Researcher: The target is a peroxiredoxin from bacteria, and the sequence may be only one domain of it.
Target: MSKDPDKLGIFVTNPQYMTHLMKIVEAAQRAGKKVKIFLTFKAIHLTKHSEFAKLVKMVPEEDLAICADSYVCEGFDVDTDIPAGMSPKQMRTQAFHGELLSQCGKYIVL
Starting binder: SSFDELFDEVAEALIEAIFEYDDGSDDASIVDFFDEKGIEKLREIMEKAGGDPDVAQLVKELLSIIMKFNNN

The two are predicted to dock like this:
């Protein structure tokens, strides 16, 4: 129904922006804001970055997801290659994108 | 490191701009708001970096985020 004015939706499309993503999430949380993150396109390769496990621990399960279609397209198995600390429920479709837009009062693309 | 801390400061300025910007207002864009807070931080980064191309790329990437936000 109404968007949360204190929640930032982040679409991550560029696989080279791990440091930017981490800094933005950290800064948002220090300011008392929430984040909701969707990794799609080539950015699903960030799940293999050494800092990714830290991101998983920083964000509630319901607010972090990987595009299952992109994951499969890049050669990963959505059933056996689930990143450490994540659950099968976080392998999502574009429905998560819609949830992010409906829930977050602010929105950026990385 | 001092670079890492300055990047933290720029990220904080970006978050402040994102959440304080009223996109239903005709007063100011997020670019105008960020210019007051972010330009000083970006100048400091560029001075400390001494023209380092990795730092220049980070600055360009942050500006791209701001430009995409304004176009939404």
């Amino acid at each position: 129904m109404s968007k949360d004015p204190d929640k930032l939706g982040i679409f991550v499309t560029n696989p080279q922006y791990m440091t930017h993503l981490m800094k933005i999430v950290e800064a948002a949380q220090r300011a008392g804001k929430k984040v909701k993150i969707f990794l799609t396109f080539k950015a699903i390769h960030l799940t293999k970055h050494s800092e990714f496990a830290k991101l998983v621990k920083m964000v509630p399960e319901e607010d972090l997801a990987i595009c299952a279609d992109s994951y499969v397209c890049e050669g990963f198995d959505v059933d056996t290659d689930i990143p450490a600390g994540m659950s099968p429920k976080q392998m999502r479709t574009q429905a998560f994108h819609g949830e992010l837009l409906s829930q977050c009062g602010k929105y950026i693309v990385l | 490191s001092s670079f890492d801390e300055l990047f933290d400061e720029v990220a904080e300025a970006l978050i402040e701009a994102i959440f304080e910007y009223d996109d239903g207002s005709d007063d100011a864009s997020i670019v105008d708001f960020f210019d007051e807070k972010g330009i000083e931080k970006l100048r400091e980064i560029m001075e400390k970096a001494g023209g380092d191309p990795d730092v220049a790329q980070l600055v360009k990437e942050l500006l791209s985020i701001i430009m995409k936000f304004n176009n939404n």

Modeller: Every structure and outcome here is computed, with binding judged by a model's score for the interface, and nothing has been measured.

Researcher: The first design has one change, E61T. Glu61 sits on the binder's helix 3, where it hydrogen-bonds to the target's His20 and packs against it. What happens with threonine?

Modeller: The modelled interaction holds about level, so the template stays as it was. Thr61 loses the hydrogen bond but packs on the target's Tyr17 and His20. Threonine is smaller yet still polar, which may be why little is lost.

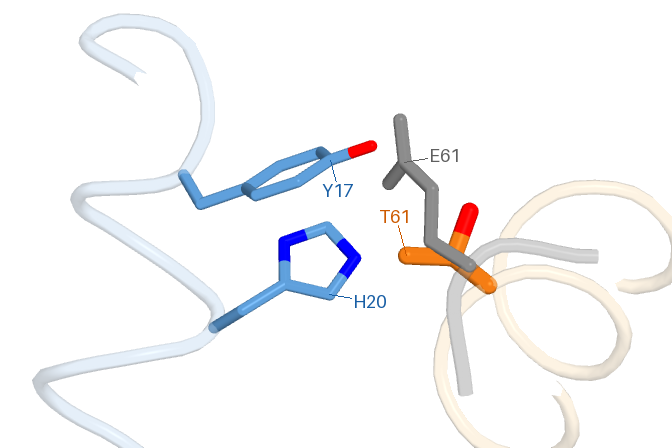
E61T on the binder, with the old side chain in gray, the new one in orange and the target's Tyr17 and His20 in blue. The close-ups each come from a single predicted structure, whose polar contacts are dashed; only those that persist from model to model count as bonds in the text.

Researcher: Next, F19L and K68Y together. Phe19, at the end of helix 1, packs on the target's Asp6, Lys7, Leu8, Lys33 and Lys106. Lys68, on the binder's strand, only grazes Val109.

Modeller: This design is predicted to bind less well, and neither change is kept. Leu19 keeps Leu8, Lys33 and Lys106 but loses Asp6 and Lys7, while Tyr68 finds no steady partner. The whole pose also shifts, and the binder's Phe7 leaves Thr19 and His20. The lost packing probably matters, but the pair can't be separated.

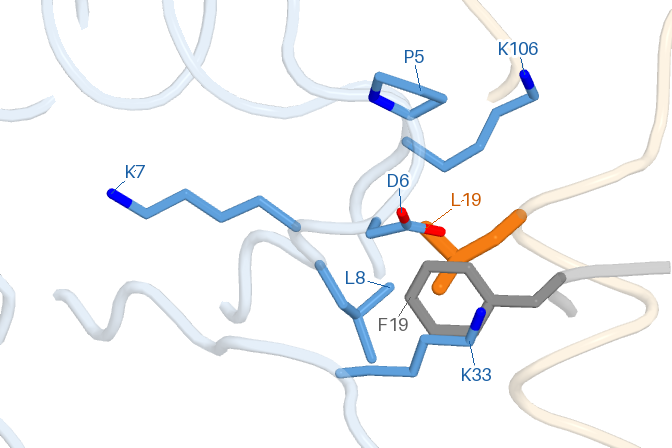
F19L, shown with the target's Pro5, Asp6, Lys7, Leu8, Lys33 and Lys106.

Researcher: Now D4Q alone. Asp4, near the start of helix 1, forms a salt bridge with the target's Lys23. Does the charge matter?

Modeller: Hardly, by this prediction: the modelled interaction is about unchanged, and Asp4 stays. Gln4 swaps the salt bridge for a hydrogen bond to the same lysine. A polar partner may be enough for Lys23 here, since other binder acids lie nearby.

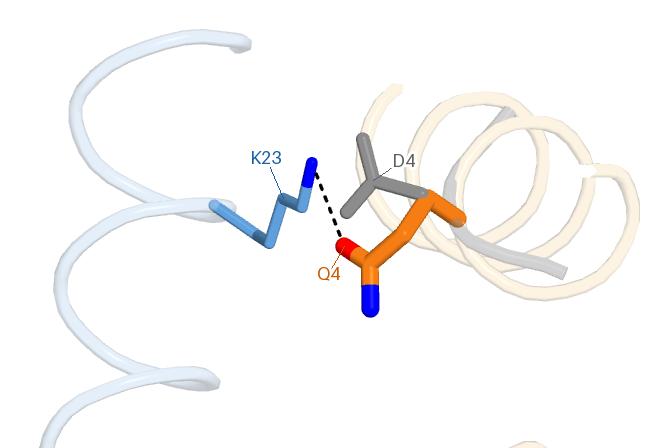
D4Q, shown with the target's Lys23.

Researcher: The next design combines L58F, I65M, I66T and K68Y. Leu58, on helix 3, just brushes His20. Ile65 packs on Ile108 and Leu110, Ile66 has no steady contact, and Lys68 grazes Val109.

Modeller: The modelled interaction gets stronger, and all four changes enter the template. Phe58 packs on Thr19, His20 and Lys23, and Met65 on His20, Ile24 and Leu110. Thr66 and Tyr68 form backbone hydrogen bonds with the target's Val109 and Tyr107, and Tyr68 also packs on both. Phe7 loses Thr19 and His20 as the pose shifts. The wider contact likely helps, but no single change can take the credit.

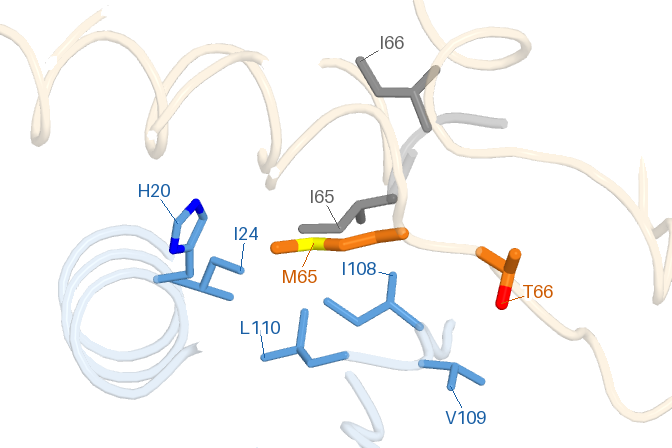
I65M and I66T, shown with the target's His20, Ile24, Ile108, Val109 and Leu110.

Researcher: On that new template, E12D. Glu12 is on helix 1, in a salt bridge with the target's Arg30. Is the shorter acid any different?

Modeller: No real difference is predicted, so Glu12 remains. Asp12 keeps the salt bridge, and the binder's Asp8 moves onto Arg30 as well. The negative charge is the same, which probably explains the tie.

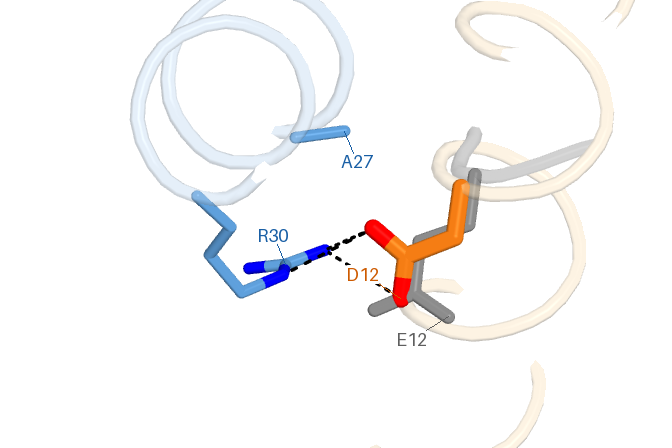
E12D, shown with the target's Ala27 and Arg30.

Researcher: Then D4N, D8E, E12R and T66K in one design. Asp4 and Asp8 both bridge to Lys23, with Asp8 also packing on it and lying near the like-charged Glu26. Glu12 bridges to Arg30, and Thr66 pairs with Val109 through the backbone.

Modeller: The modelled interaction gets weaker, and none of the four is kept. Asn4 merely grazes Lys23, Glu8 keeps its salt bridge but not its packing, Arg12 has only a slight touch on Ala27, and Lys66 loses the backbone pairing. Arginine facing the target's Arg30 sets like charge against like, a plausible part of the cost, though four changes came together.

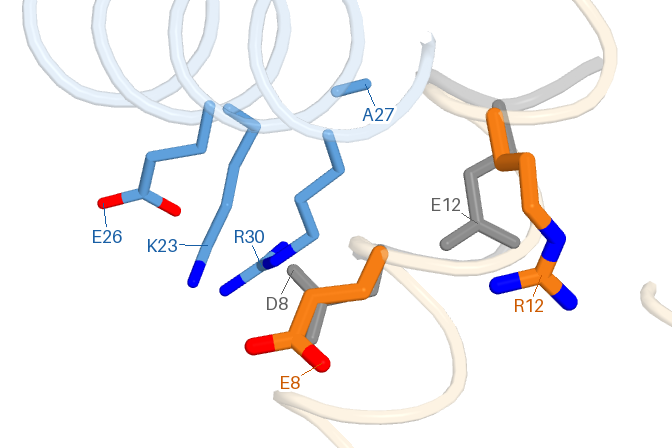
D8E and E12R, shown with the target's Lys23, Glu26, Ala27 and Arg30.

Researcher: E12D returns, now with M67L. Glu12 still bridges to Arg30, and Met67, on the binder's strand, packs on Ile108.

Modeller: This time the modelled interaction is stronger, and both changes join the template. Asp12 keeps its salt bridge, Asp8 adds one to Arg30, and Leu67 packs on Lys106 instead of Ile108. Asn70 gains a backbone pairing with Gly105, while Ile18 and Phe19 lose their packing on Lys106. E12D alone made no real difference on this same template, so the gain points to M67L or to the pairing. The contacts don't say why leucine should be better.

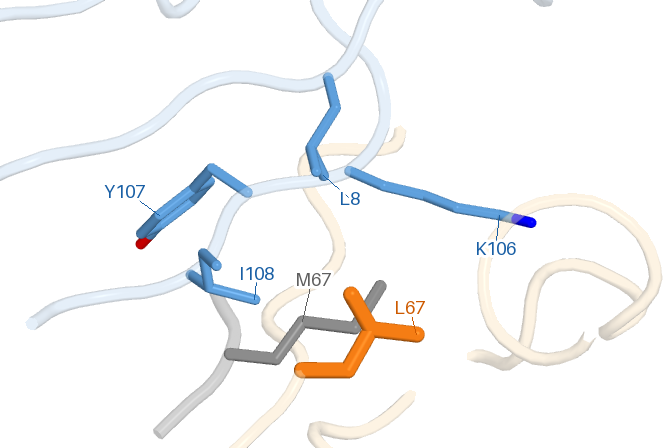
M67L, shown with the target's Leu8, Lys106, Tyr107 and Ile108.

Researcher: Next, Y21Q. Tyr21 is in the loop after helix 1, and its backbone hydrogen-bonds to Lys106. Its side chain has no listed role.

Modeller: The modelled interaction gets much stronger, and Gln21 goes into the template. The backbone hydrogen bond survives, and Ile18 and Phe19 pack on Lys106 again. That restored packing may contribute, but the glutamine side chain makes no contact of its own that would explain so large a gain.

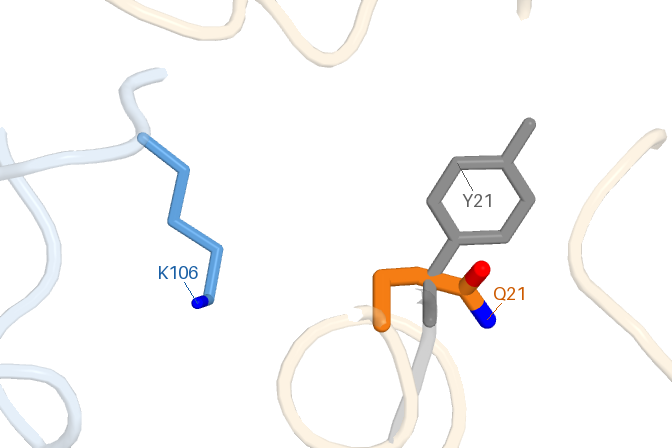
Y21Q, shown with the target's Lys106.

Researcher: A49S and F69V follow. Ala49, on helix 2, has no steady target contact, while Phe69, on the strand, packs on Lys106.

Modeller: Predicted binding is weaker, so Ala49 and Phe69 stay. Ser49 still touches nothing, and Val69 only skims Gly105. Ile18 and Phe19 also leave Lys106, and Asp23 loses its salt bridge there. Valine is much smaller than phenylalanine, so lost packing is the likelier cause, although A49S wasn't tested separately.

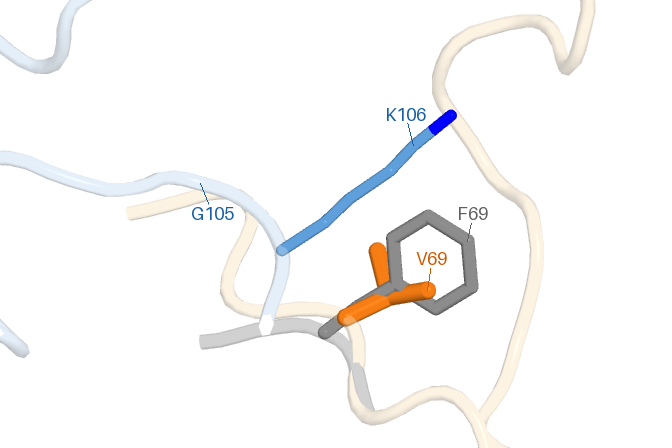
F69V, shown with the target's Gly105 and Lys106.

Researcher: Now D4E, D23P, D27E and E61V. Asp4 bridges to Lys23. Asp23, in the loop after helix 1, bridges to Lys106 and packs on Gly105. Asp27 touches nothing steadily, and Glu61 hydrogen-bonds to His20 and packs on it.

Modeller: The modelled interaction gets much weaker, and the template is unchanged. Glu4 keeps its salt bridge and Glu27 remains without contact, but Pro23 loses both of Asp23's contacts. Val61 packs on Tyr17 and His20 without the hydrogen bond. Proline can't replace the acid's charge beside Lys106, which may be part of the loss, but the four can't be told apart.

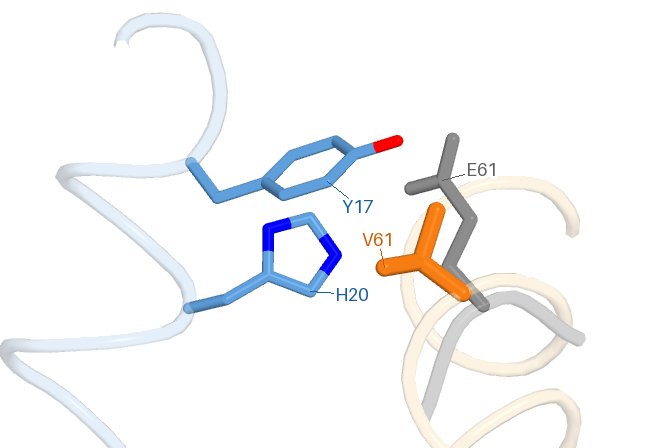
E61V, shown with the target's Tyr17 and His20.

Researcher: What about L63M with N71S? Leu63 is on helix 3 and Asn71 in the tail, and neither has a steady target contact.

Modeller: The modelled interaction stays about the same, and neither change is carried forward. Met63 and Ser71 are without contacts too. The binder's Leu14 loses its packing on Ile24, with no visible penalty. Both positions probably lie too far from the target to matter much.

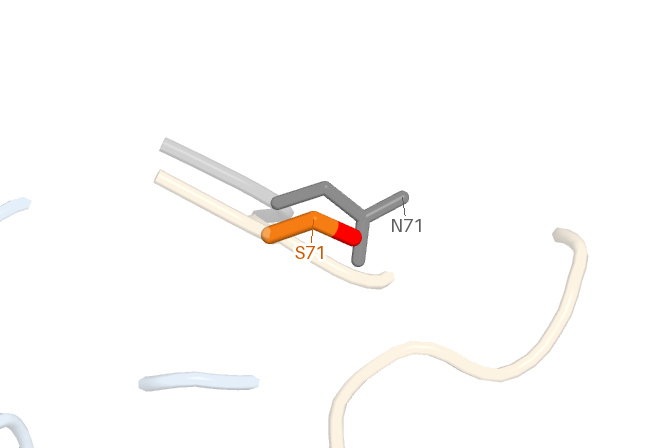
N71S, where no target residue is close enough to draw.

Researcher: Q57D is another helix 3 change, at a residue with no steady target contact. Does a new negative charge do anything?

Modeller: Next to nothing: predicted binding is level, and Gln57 stays. Asp57 makes no contact either, so its charge likely has no close partner.

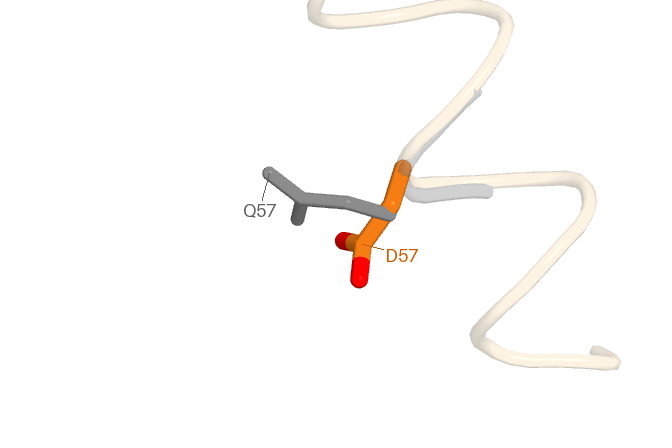
Q57D, with no target residue near enough to draw.

Researcher: L6M, then. Leu6 is on helix 1 but makes no steady contact with the target.

Modeller: Even so, the modelled interaction becomes much weaker, and Leu6 is retained. Met6 doesn't touch the target. Elsewhere, Ile18 and Phe19 lose their packing on Lys106 and Asp23 its salt bridge, while Phe7 gains Thr19. How a change at position 6 leads to this isn't clear from the contacts.

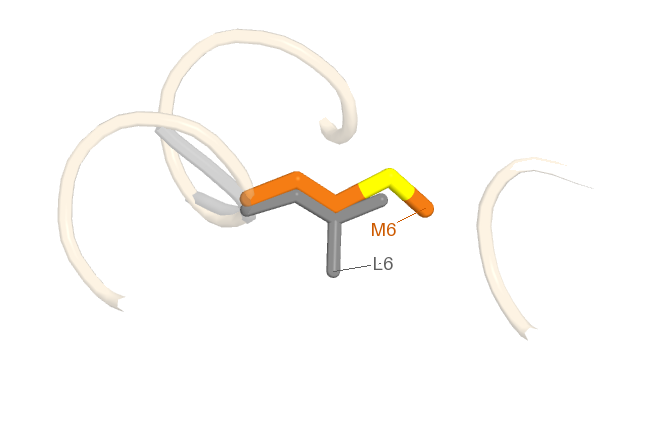
L6M, with no target residue close enough to draw.

Researcher: Position 61 again, with E61F alone. Glu61 still has its hydrogen bond and packing on His20. Could an aromatic ring do more?

Modeller: The prediction says the opposite: the modelled interaction gets far weaker, and Glu61 stays. Phe61 packs on Tyr17, His20 and Leu110, so it gains contacts, yet the hydrogen bond goes, as do Asp23's salt bridge and Leu62's packing on His20. A polar side chain seems to suit this spot better, in line with threonine's earlier tie.

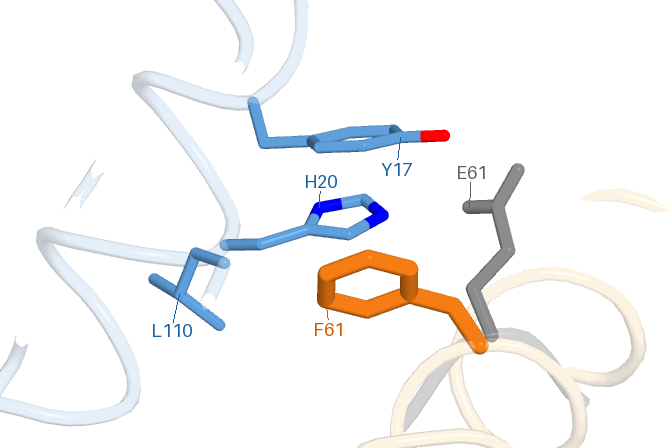
E61F, shown with the target's Tyr17, His20 and Leu110.

Researcher: Next come F7L, L14K, L67M and N70D. Phe7 packs on Lys23, Leu14 on Ile24 and Leu67 on Lys106. Asn70, just past the strand, packs on Lys3, Leu101 and Gly105, hydrogen-bonds to Leu101's backbone, and pairs with Gly105 through its own backbone.

Modeller: The modelled interaction is much weaker, and all four are dropped. Leu7 and Lys14 keep their partners, and Met67 moves to Ile108, but Asp70 barely reaches Lys3. Losing Asn70's hydrogen bonds is a likely contributor, though the design doesn't isolate it.

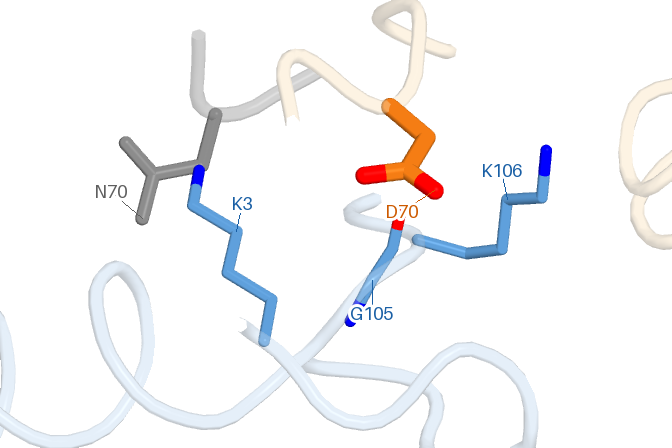
N70D, with the old binder laid onto the new pose and the target's Lys3, Gly105 and Lys106 drawn.

Researcher: N70D comes back with F58H. Phe58 packs on His20 and Lys23, and Asn70 has the contacts just described.

Modeller: Again the modelled interaction falls sharply, and the template keeps Phe58 and Asn70. His58 only grazes His20. Asp70 gains a salt bridge with Lys3 but loses Leu101 and Gly105. The new charge pair apparently doesn't make up for what both positions lose, and their shares are unknown.

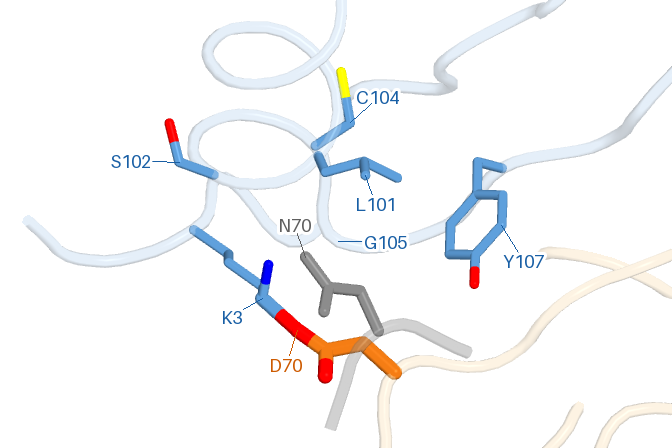
N70D, shown with the target's Lys3, Leu101, Ser102, Cys104, Gly105 and Tyr107.

Researcher: F19H and L62A are next. Phe19 packs on Asp6, Lys7, Leu8, Lys33 and Lys106, while Leu62, on helix 3, packs on His20 and Ile24.

Modeller: Surprisingly, the modelled interaction is about as strong as before, and the template stands. His19 keeps only Asp6 and Lys33, and Ala62 just touches His20. Phe58 gains Thr19 and a backbone hydrogen bond to His20, which may offset some of the loss.

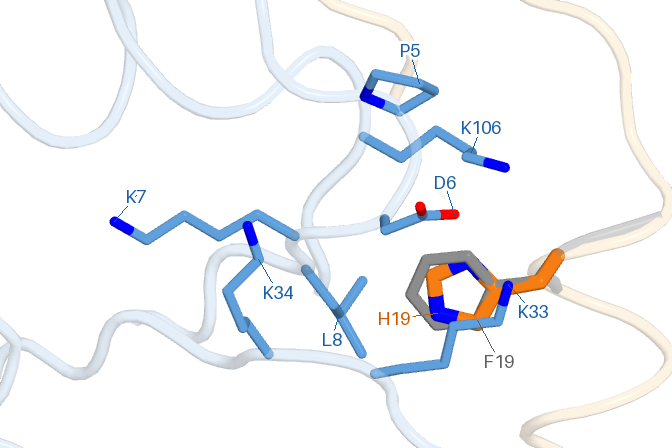
F19H, shown with the target's Pro5, Asp6, Lys7, Leu8, Lys33, Lys34 and Lys106.

Researcher: And Y68K with F69V? Tyr68 pairs with Tyr107 through the backbone and packs on Tyr107 and Val109. Phe69 packs on Lys106.

Modeller: The modelled interaction gets much weaker, and neither is adopted. Lys68 keeps the backbone pairing but loses Val109, and Val69 barely meets Gly105. Giving up two aromatic side chains probably costs packing, but the split between them is unknown.

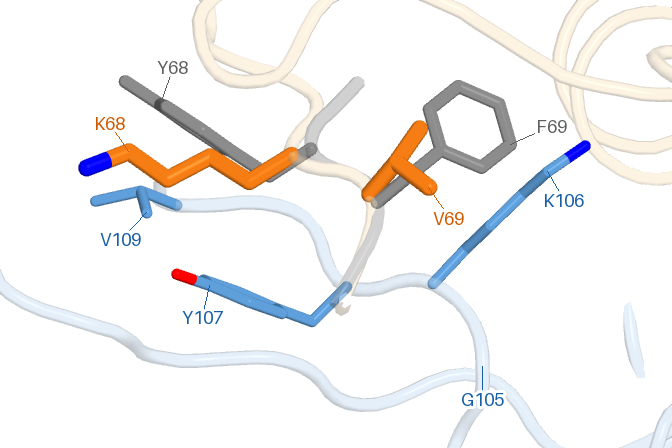
Y68K and F69V, shown with the target's Gly105, Lys106, Tyr107 and Val109.

Researcher: Which design comes out on top?

Modeller: The one completed by Y21Q, which also carries L58F, I65M, I66T, K68Y, E12D and M67L. Its modelled interaction is much stronger than the starting design's.
Final binder: SSFDELFDEVADALIEAIFEQDDGSDDASIVDFFDEKGIEKLREIMEKAGGDPDVAQFVKELLSMTLYFNNN

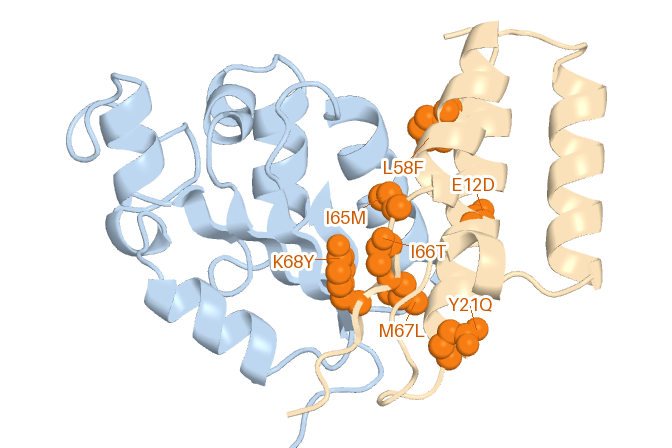
The whole final complex, with the target in pale blue, the binder in pale orange and the side chains that differ from the start as orange spheres.

Researcher: So what does this target want from a binder?

Modeller: The predictions favor three things. First, acids on helix 1 facing the target's Lys23 and Arg30. At position 12, Asp and Glu do equally well alone, while arginine appeared only in a weaker group. Position 4 accepts Gln.

Second, packing beside a polar contact around His20. Phe58 belongs to the group that helped, and position 61 favors a polar side chain over phenylalanine.

Third, a strand along the target's Lys106 to Val109. Tyr68, Phe69 and Asn70 look worth keeping, since designs that replaced them in the final template were weaker, though always in combination. Leu67 is probably helpful, and Gln21 has the clearest single gain, without a clear cause.

Avoid greasy bulk at 61, and be wary of Asp at 70 and proline at 23. Leave Leu6 alone despite its lack of contacts. Positions 57, 63 and 71 appear tolerant, so they offer little to gain.